# Binding the charged cleft of a cytidylate kinase

The site on this cytidylate kinase, from an unclassified Lachnospiraceae bacterium, poses two chemical problems at once. A cleft lined with arginines and a glycine-rich loop lies beside a helical patch of isoleucines, and a 63-residue minibinder has to span both. All structures and outcomes described here are model predictions, and none is an experimental measurement.

Target sequence: MKIITLSREYGAGGHSIGTEVAKRLGIEFYDKDIIAGVARESGIDESLIASKGEEISTAESIIRAITPISYDQKDLIFETERNVIIDIAKKGPCVILGRCADILLKEAGLDTLNVFLYADTASRMKRVGELIGSDNEALIQKTIKKRDHDRHSYYTYFTYQKWGDYKNYNLMLDTGALGYEKCIDIICEAAKN

Starting binder: SKKEIIKEMTKEELNILSKVLIKLGPDFVPLDIAEVVYEQLKEKNAPQYEEFKVFYLALKNDD

Predicted structure:
């Protein structure tokens, strides 16, 4: 059973497909929140906290104390998460959603099935409307554009690779055209050794 | 803790924090931090509540 990495457009069903693949294969599923939770237990949160009630008198000073706004802070967070991702992958087969896992595990010399999930705009707008609880088309389109931009920026910034470049992936699947069930079937079959 | 600091923030401080978090983007914003900010913006009826709600729900319901 291979380690599976999933990259995806927002609203293409990446989490839904990833969790079902993991369930059918009997392997663990990891996403941003799980990985960040493990990384946060490493103690990096303490380096980002300033004492409230010190002579800091502006909202900006307080906000600076609780957000990772410097490059050094972002790099430290990413490197901690890199180590978590590699450790997870070395323990056995799993599904990892996002976090540049495709590139990070390749650089660590691990063999992975790298998948990119995308869909047509109409399919994505329907799903995202459900996810954010809105029927406002302009708001939905803006949300999709921002989330995809943020994913592209994160991937490029840390890997120097182009997010969604077909050369980075073993499979690229159109979840709108194929439907989630068929995409799950294809990924599960491709992950078998 | 970061959550306790956020709960003590004024409406004005929360509005500024919410704008910073949206600009920082979902990849550096822990869900539990976003949830506390969302709850405080709602409780205090802050002007940034509606915009941050969209960011929070998109982060929470990531599919």
């Amino acid at each position: 059973m291979k380690i599976i990495t999933l990259s995806r457009e927002y609203g293409a069903g990446g989490h839904s497909i990833g969790t079902e693949v993991a369930k059918r294969l009997g392997i663990e599923f990891y996403d941003k929140d799980i990985i960040a939770g493990v990384a946060r237990e490493s103690g990096i949160d303490e380096s980002l906290i300033a004492s409230k009630g010190e002579e800091i008198s502006t909202a900006e000073s307080i906000i600076r104390a609780i957000t990772p706004i410097s490059y050094d802070q972002k790099d430290l967070i990413f490197e901690t998460e890199r180590n978590v991702i590699i450790d997870i992958a070395k323990k056995g087969p799993c599904v990892i959603l996002g976090r540049c896992a495709d590139i990070l595990l390749k650089e660590a010399g691990l063999d992975t099935l790298n998948v990119f999930l995308y869909a047509d705009t109409a399919s994505r707008m329907k799903r995202v409307g459900e996810l954010i609880g809105s029927d406002n088309e302009a708001l939905i389109q803006k949300t999709i554009k921002k989330r995809d931009h943020d994913r592209h920026s994160y991937y490029t910034y840390f890997t120097y690779q182009k997010w969604g470049d077909y050369k980075n992936y073993n499979l690229m699947l159109d979840t709108g055209a194929l439907g989630y069930e068929k995409c799950i079937d294809i990924i599960c079959e491709a992950a078998k050794n | 803790s970061k959550k306790e600091i956020i709960k003590e923030m004024t409406k004005e401080e929360l509005n500024i924090l919410s704008k910073v978090l949206i600009k920082l983007g979902p990849d550096f914003v822990p869900l539990d931090i976003a949830e506390v900010v969302y709850e405080q913006l709602k409780e205090k009826n802050a002007p940034q509540y509606e915009e941050f709600k969209v960011f929070y729900l998109a982060l929470k319901n990531d599919d």

Binder helices 1 and 2 cover the isoleucine patch, a central loop leads into helix 3, and helix 4 ends in a short tail that enters the cleft. Each mutant is made from, and compared with, the best design so far, called the incumbent.

## The central loop and the isoleucine patch

The first mutant combines P26A and P30I in the central loop, and comes out ahead in the prediction. Binder Pro26 rests against target Arg147 and Asp150; Ala26 keeps the arginine contact and adds a backbone hydrogen bond to target Lys32. Ile30, like the proline it replaces, only grazes the target. Removing prolines frees backbone amides and may let the loop settle, although neither change is tested alone. Both are carried forward.

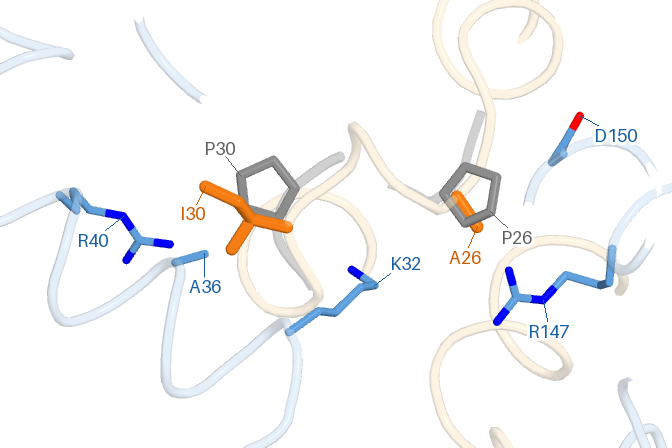
P26A and P30I beside target Lys32, Ala36, Arg40, Arg147 and Asp150, with old side chains gray, new ones orange and target residues blue. Each close-up shows one of several predicted models, with close polar atoms joined by dashes; the text follows the consensus of the predictions, so the two can differ.

With M9S, after helix 1, and A26V, predicted affinity is lower. Binder Met9 lies against target Ile62, whereas Ser9 hydrogen-bonds to the backbone of target Ala59. The binder shifts, giving up some contacts with target Ile63 and Ile66. Since Val26 keeps the alanine's contacts, the lost methionine is the likelier cause.

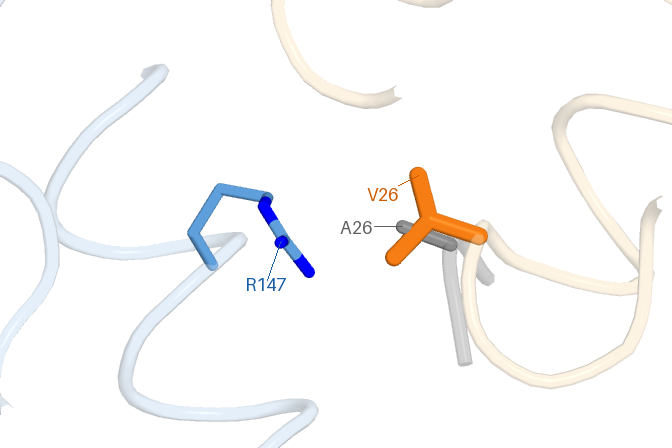
A26V beside target Arg147.

## The tail, helix 3 and the walls of the cleft

The tail changes N61Y and D63S give a mutant that is predicted to bind worse. Binder Asp63 hydrogen-bonds along target Gly11 to Ser16 and forms a salt bridge with target Arg127. Serine keeps little of this network, and Tyr61 loses the asparagine's hydrogen bond to the backbone of target Leu131. A cradle of backbone amides suits an anion, so the missing carboxylate plausibly matters.

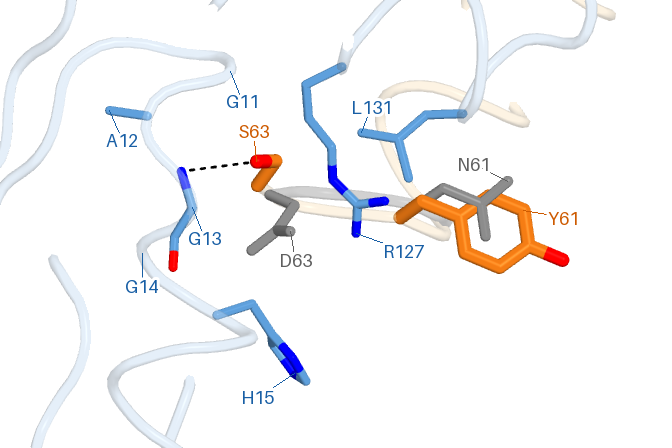
D63S and N61Y beside target Gly11 to His15, Arg127 and Leu131.

L21Y in helix 2, paired with L31H in helix 3, falls behind in the prediction. Binder Tyr21 meets target Thr67 more fully than leucine does, and His31 stays against target Asp33 while adding a backbone hydrogen bond. These apparent gains do not explain the result.

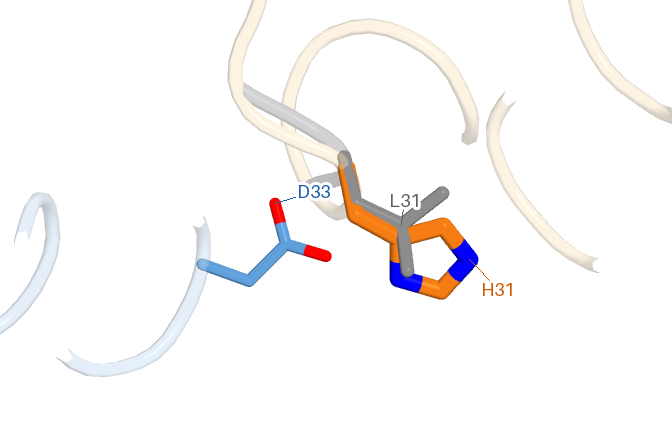
L31H beside target Asp33.

D27Y, in the central loop, makes the design far less likely to bind, by the model. Binder Asp27 holds target Arg99 through a salt bridge and a backbone hydrogen bond, and lies against target Tyr154. The mutant cannot be placed reliably, so its contacts are unknown. A bulky neutral ring probably cannot stand in for a small anion here.

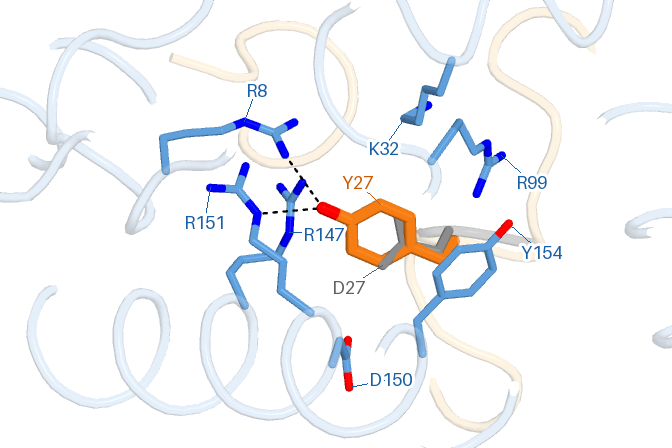
D27Y among target Arg8, Lys32, Arg99, Arg147, Asp150, Arg151 and Tyr154.

## Helix 4 and the arginine cluster

L57Y, in helix 4, lowers predicted affinity. Leucine and tyrosine both sit against target Ile132, so the contacts offer no clear reason, though the ring may fit this aliphatic surface less well.

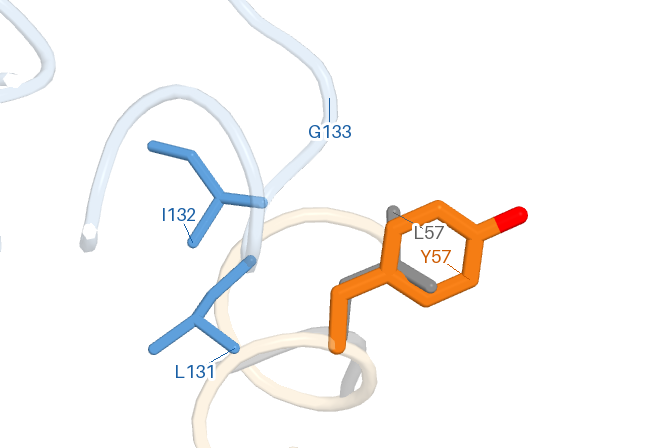
L57Y beside target Leu131, Ile132 and Gly133.

N61Q and D62E each lengthen a tail side chain by one methylene, and the mutant is predicted to bind worse. Binder Glu62 retains the aspartate's salt bridges to target Arg8, Arg147 and Arg151, but Gln61 loses the hydrogen bond to the backbone of target Leu131. With charge conserved, the cost is presumably geometric.

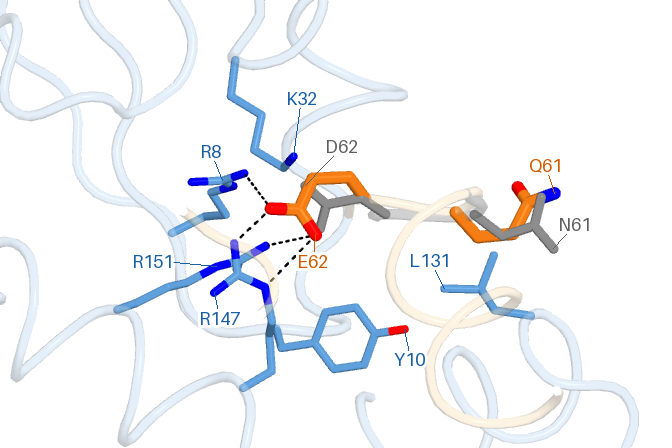
D62E and N61Q beside target Arg8, Tyr10, Lys32, Leu131, Arg147 and Arg151.

For A58M, in helix 4, predicted affinity is higher. Binder Ala58 contacts only target Tyr10, whereas methionine also reaches target Thr143 and Arg147. The flexible nonpolar chain appears to fill spare room, outweighing the loss of some hydrogen bonds, including its own backbone bond to Tyr10. This mutant becomes the incumbent.

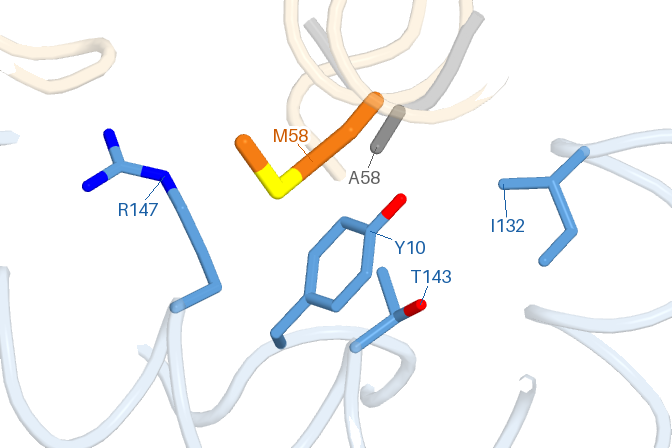
A58M beside target Tyr10, Ile132, Thr143 and Arg147.

The neighbouring change L59Y comes out behind in the prediction. Binder Leu59 only brushes target Lys32 and Asp33, while tyrosine leans on the first and hydrogen-bonds to the second. However, binder Ala26 loses its bond to that lysine, and some contacts with target Ile63 and Ile66 disappear. The local gain may come at the expense of the wider fit.

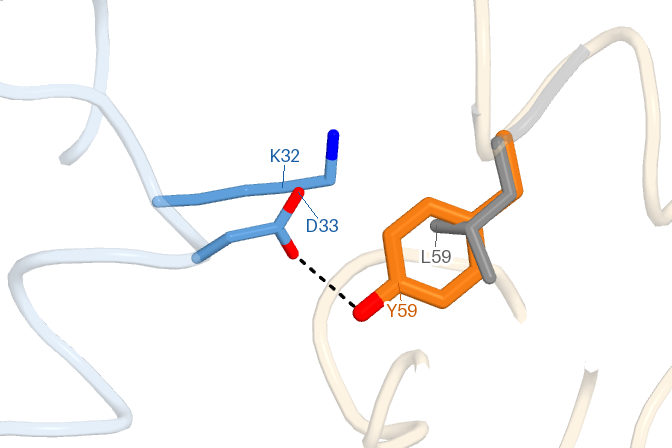
L59Y beside target Lys32 and Asp33.

A mutant carrying L57V and D62E is predicted to bind far worse. Binder Val57 still touches target Ile132 and adds Leu131, and Glu62 keeps the arginine bridges while pressing on target His15 and Lys32. Next door, binder Asp63 loses contacts with target Gly13 and Leu131. The longer acid may displace the tail, but the valine's share cannot be separated.

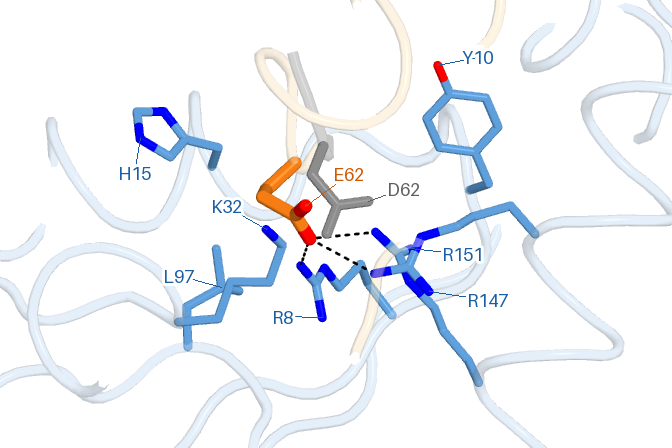
D62E among target Arg8, His15, Lys32, Arg147 and Arg151.

D62W alone leaves predicted affinity far lower. Tryptophan lies against target Lys32 and Arg147 but forfeits the salt bridges to target Arg8, Arg147 and Arg151. The arginine cluster seems to need a compensating charge that aromatic bulk cannot supply.

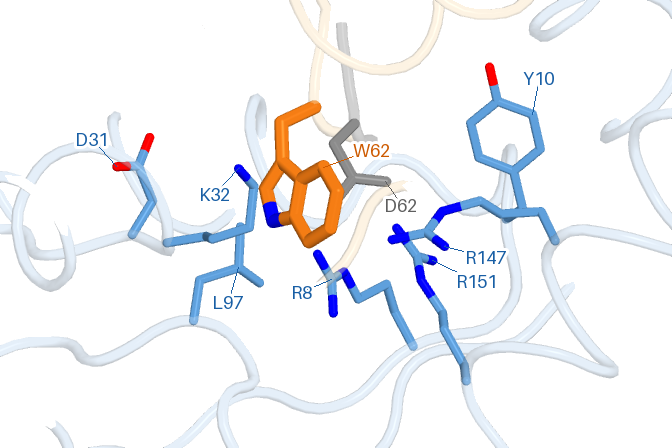
D62W among target Arg8, Tyr10, Lys32, Arg147 and Arg151.

## The central loop and its polar partners

I30P restores a loop proline alongside F55Y in helix 4, and the prediction is essentially unchanged. Binder Ile30 rests on target Arg40 in the incumbent, while proline scarcely reaches it. Tyr55 skims target Lys146, where phenylalanine has no steady partner. Unless the changes offset each other, Ile30 probably contributes little. The incumbent stays.

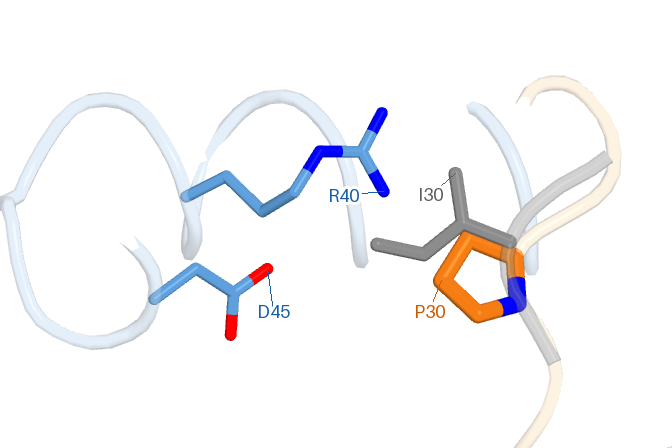
I30P beside target Arg40 and Asp45.

With K23E in helix 2 and A26S in the loop, the design is more likely to bind, by the model. Binder Ser26 trades the alanine's backbone bond to target Lys32 for hydrogen bonds with target Arg147 and Asp150. A small hydroxyl seems well suited to this charged pair. Binder position 23 has no steady contact in either form, though its charge reversal could act at a distance. Both changes are carried forward.

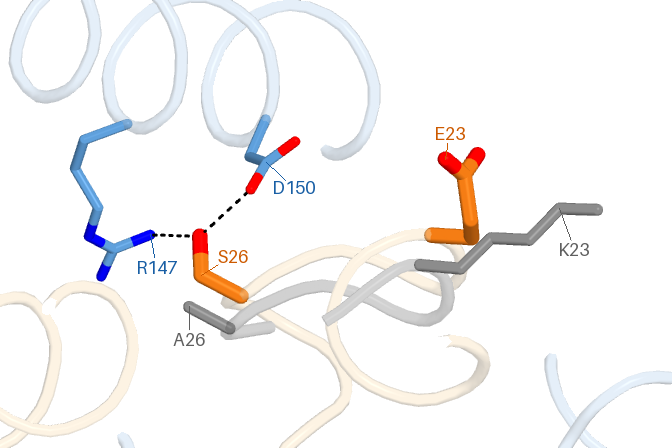
A26S and K23E, with target Arg147 and Asp150.

D27K and D63E together fall far behind in the prediction. Binder Lys27 replaces salt bridges to target Arg99 and Arg147 with a positive charge close to target Arg99 and Arg151. Glu63 keeps the bridge to target Arg127 but loses several bonds to the glycine-rich loop. Repulsion is a likely cause, and a poorer tail fit may add to it.

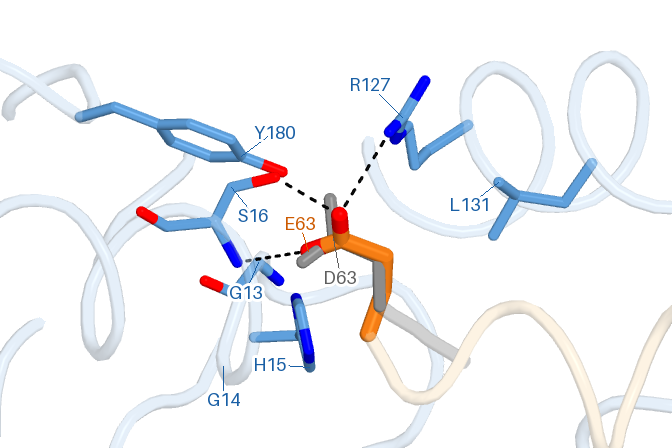
D63E beside target Gly13 to Ser16, Arg127, Leu131 and Tyr180.

## The flanks at helices 3 and 4

The combination of L31I and L57R is predicted to bind worse. Binder Ile31 remains against target Asp33 but lacks the backbone hydrogen bond that Leu31 makes in the incumbent. Arg57 keeps the contact with target Ile132 and adds a bond to its backbone, yet may pay for bringing charge to a nonpolar spot.

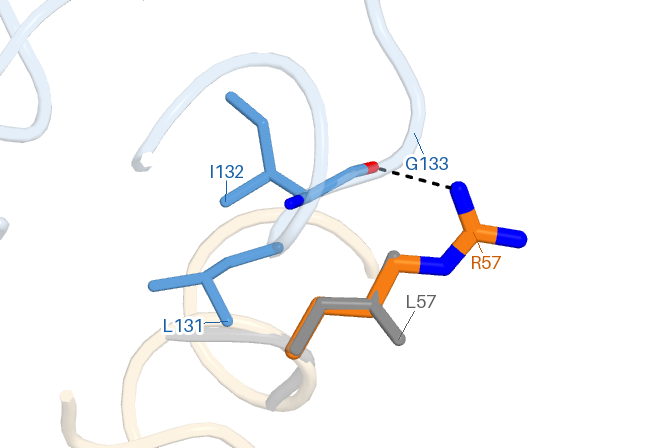
L57R beside target Leu131, Ile132 and Gly133.

When L31I is paired with K19A in helix 2, predicted affinity holds about level. Neither lysine nor alanine at binder position 19 engages the target steadily, and Ile31 here keeps both contacts with target Asp33. This points to Arg57 as the liability in the previous mutant. Neither change is kept.

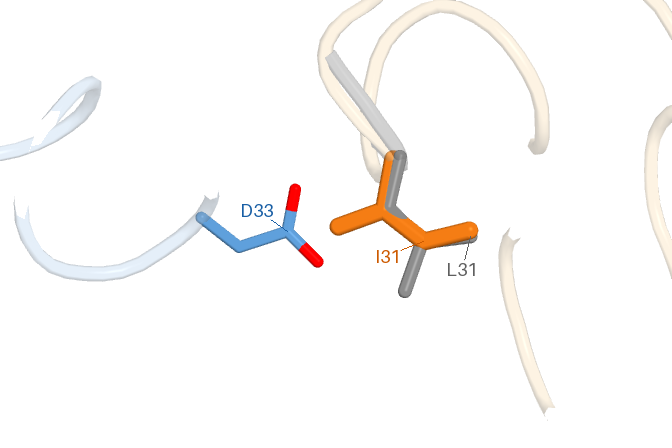
L31I beside target Asp33.

L57R with L59Y yields a mutant far less likely to bind, by the model. Binder Arg57 again bonds to the backbone of target Ile132, and Tyr59 gains bonds to target Lys32 and Asp33. Meanwhile binder Ser26 loses part of its hold on target Arg147 and Asp150. As with L59Y alone, new bonds from helix 4 seem to unsettle the central loop.

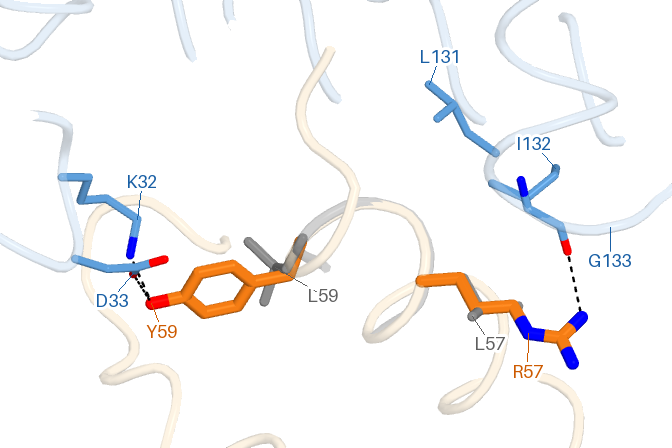
L57R and L59Y beside target Lys32, Asp33 and Leu131 to Gly133.

## The interface as a whole

The best design carries K23E, P26S, P30I and A58M relative to the start. It is predicted to bind far better than the starting binder, and its interface is modelled with confidence.

Final binder: SKKEIIKEMTKEELNILSKVLIELGSDFVILDIAEVVYEQLKEKNAPQYEEFKVFYLMLKNDD

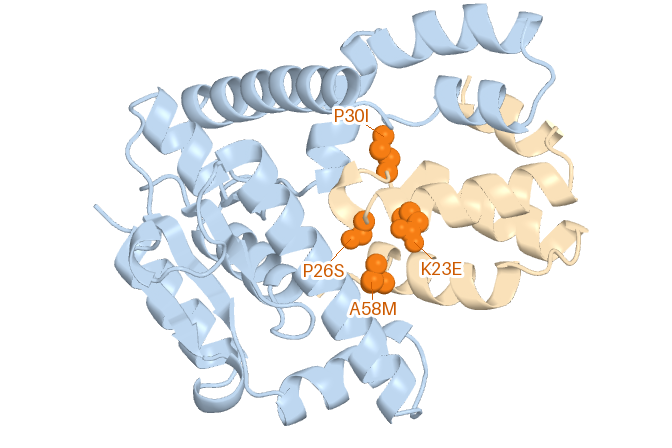
The final complex, with the target pale blue, the binder pale orange and side chains that differ from the start as orange spheres.

The predictions favor short acidic side chains in the cleft: binder Asp27 against target Arg99, binder Asp62 among target Arg8, Arg147 and Arg151, and binder Asp63 at the target's glycine-rich loop and Arg127. Nearby, they favor a small hydrogen-bonding residue at binder position 26 and asparagine at 61, although both are tested only alongside other changes.

The preferred nonpolar contacts are binder Met58 between target Tyr10, Thr143 and Arg147, binder Leu57 on target Ile132, and the aliphatic faces of helices 1 and 2 over target Ile63 and Ile66. Binder positions 19 and 30 appear more tolerant. The predictions argue against removing, reversing or lengthening the three aspartates, against tyrosine or arginine at 57, and against tyrosine at 59, even where the replacement adds a hydrogen bond.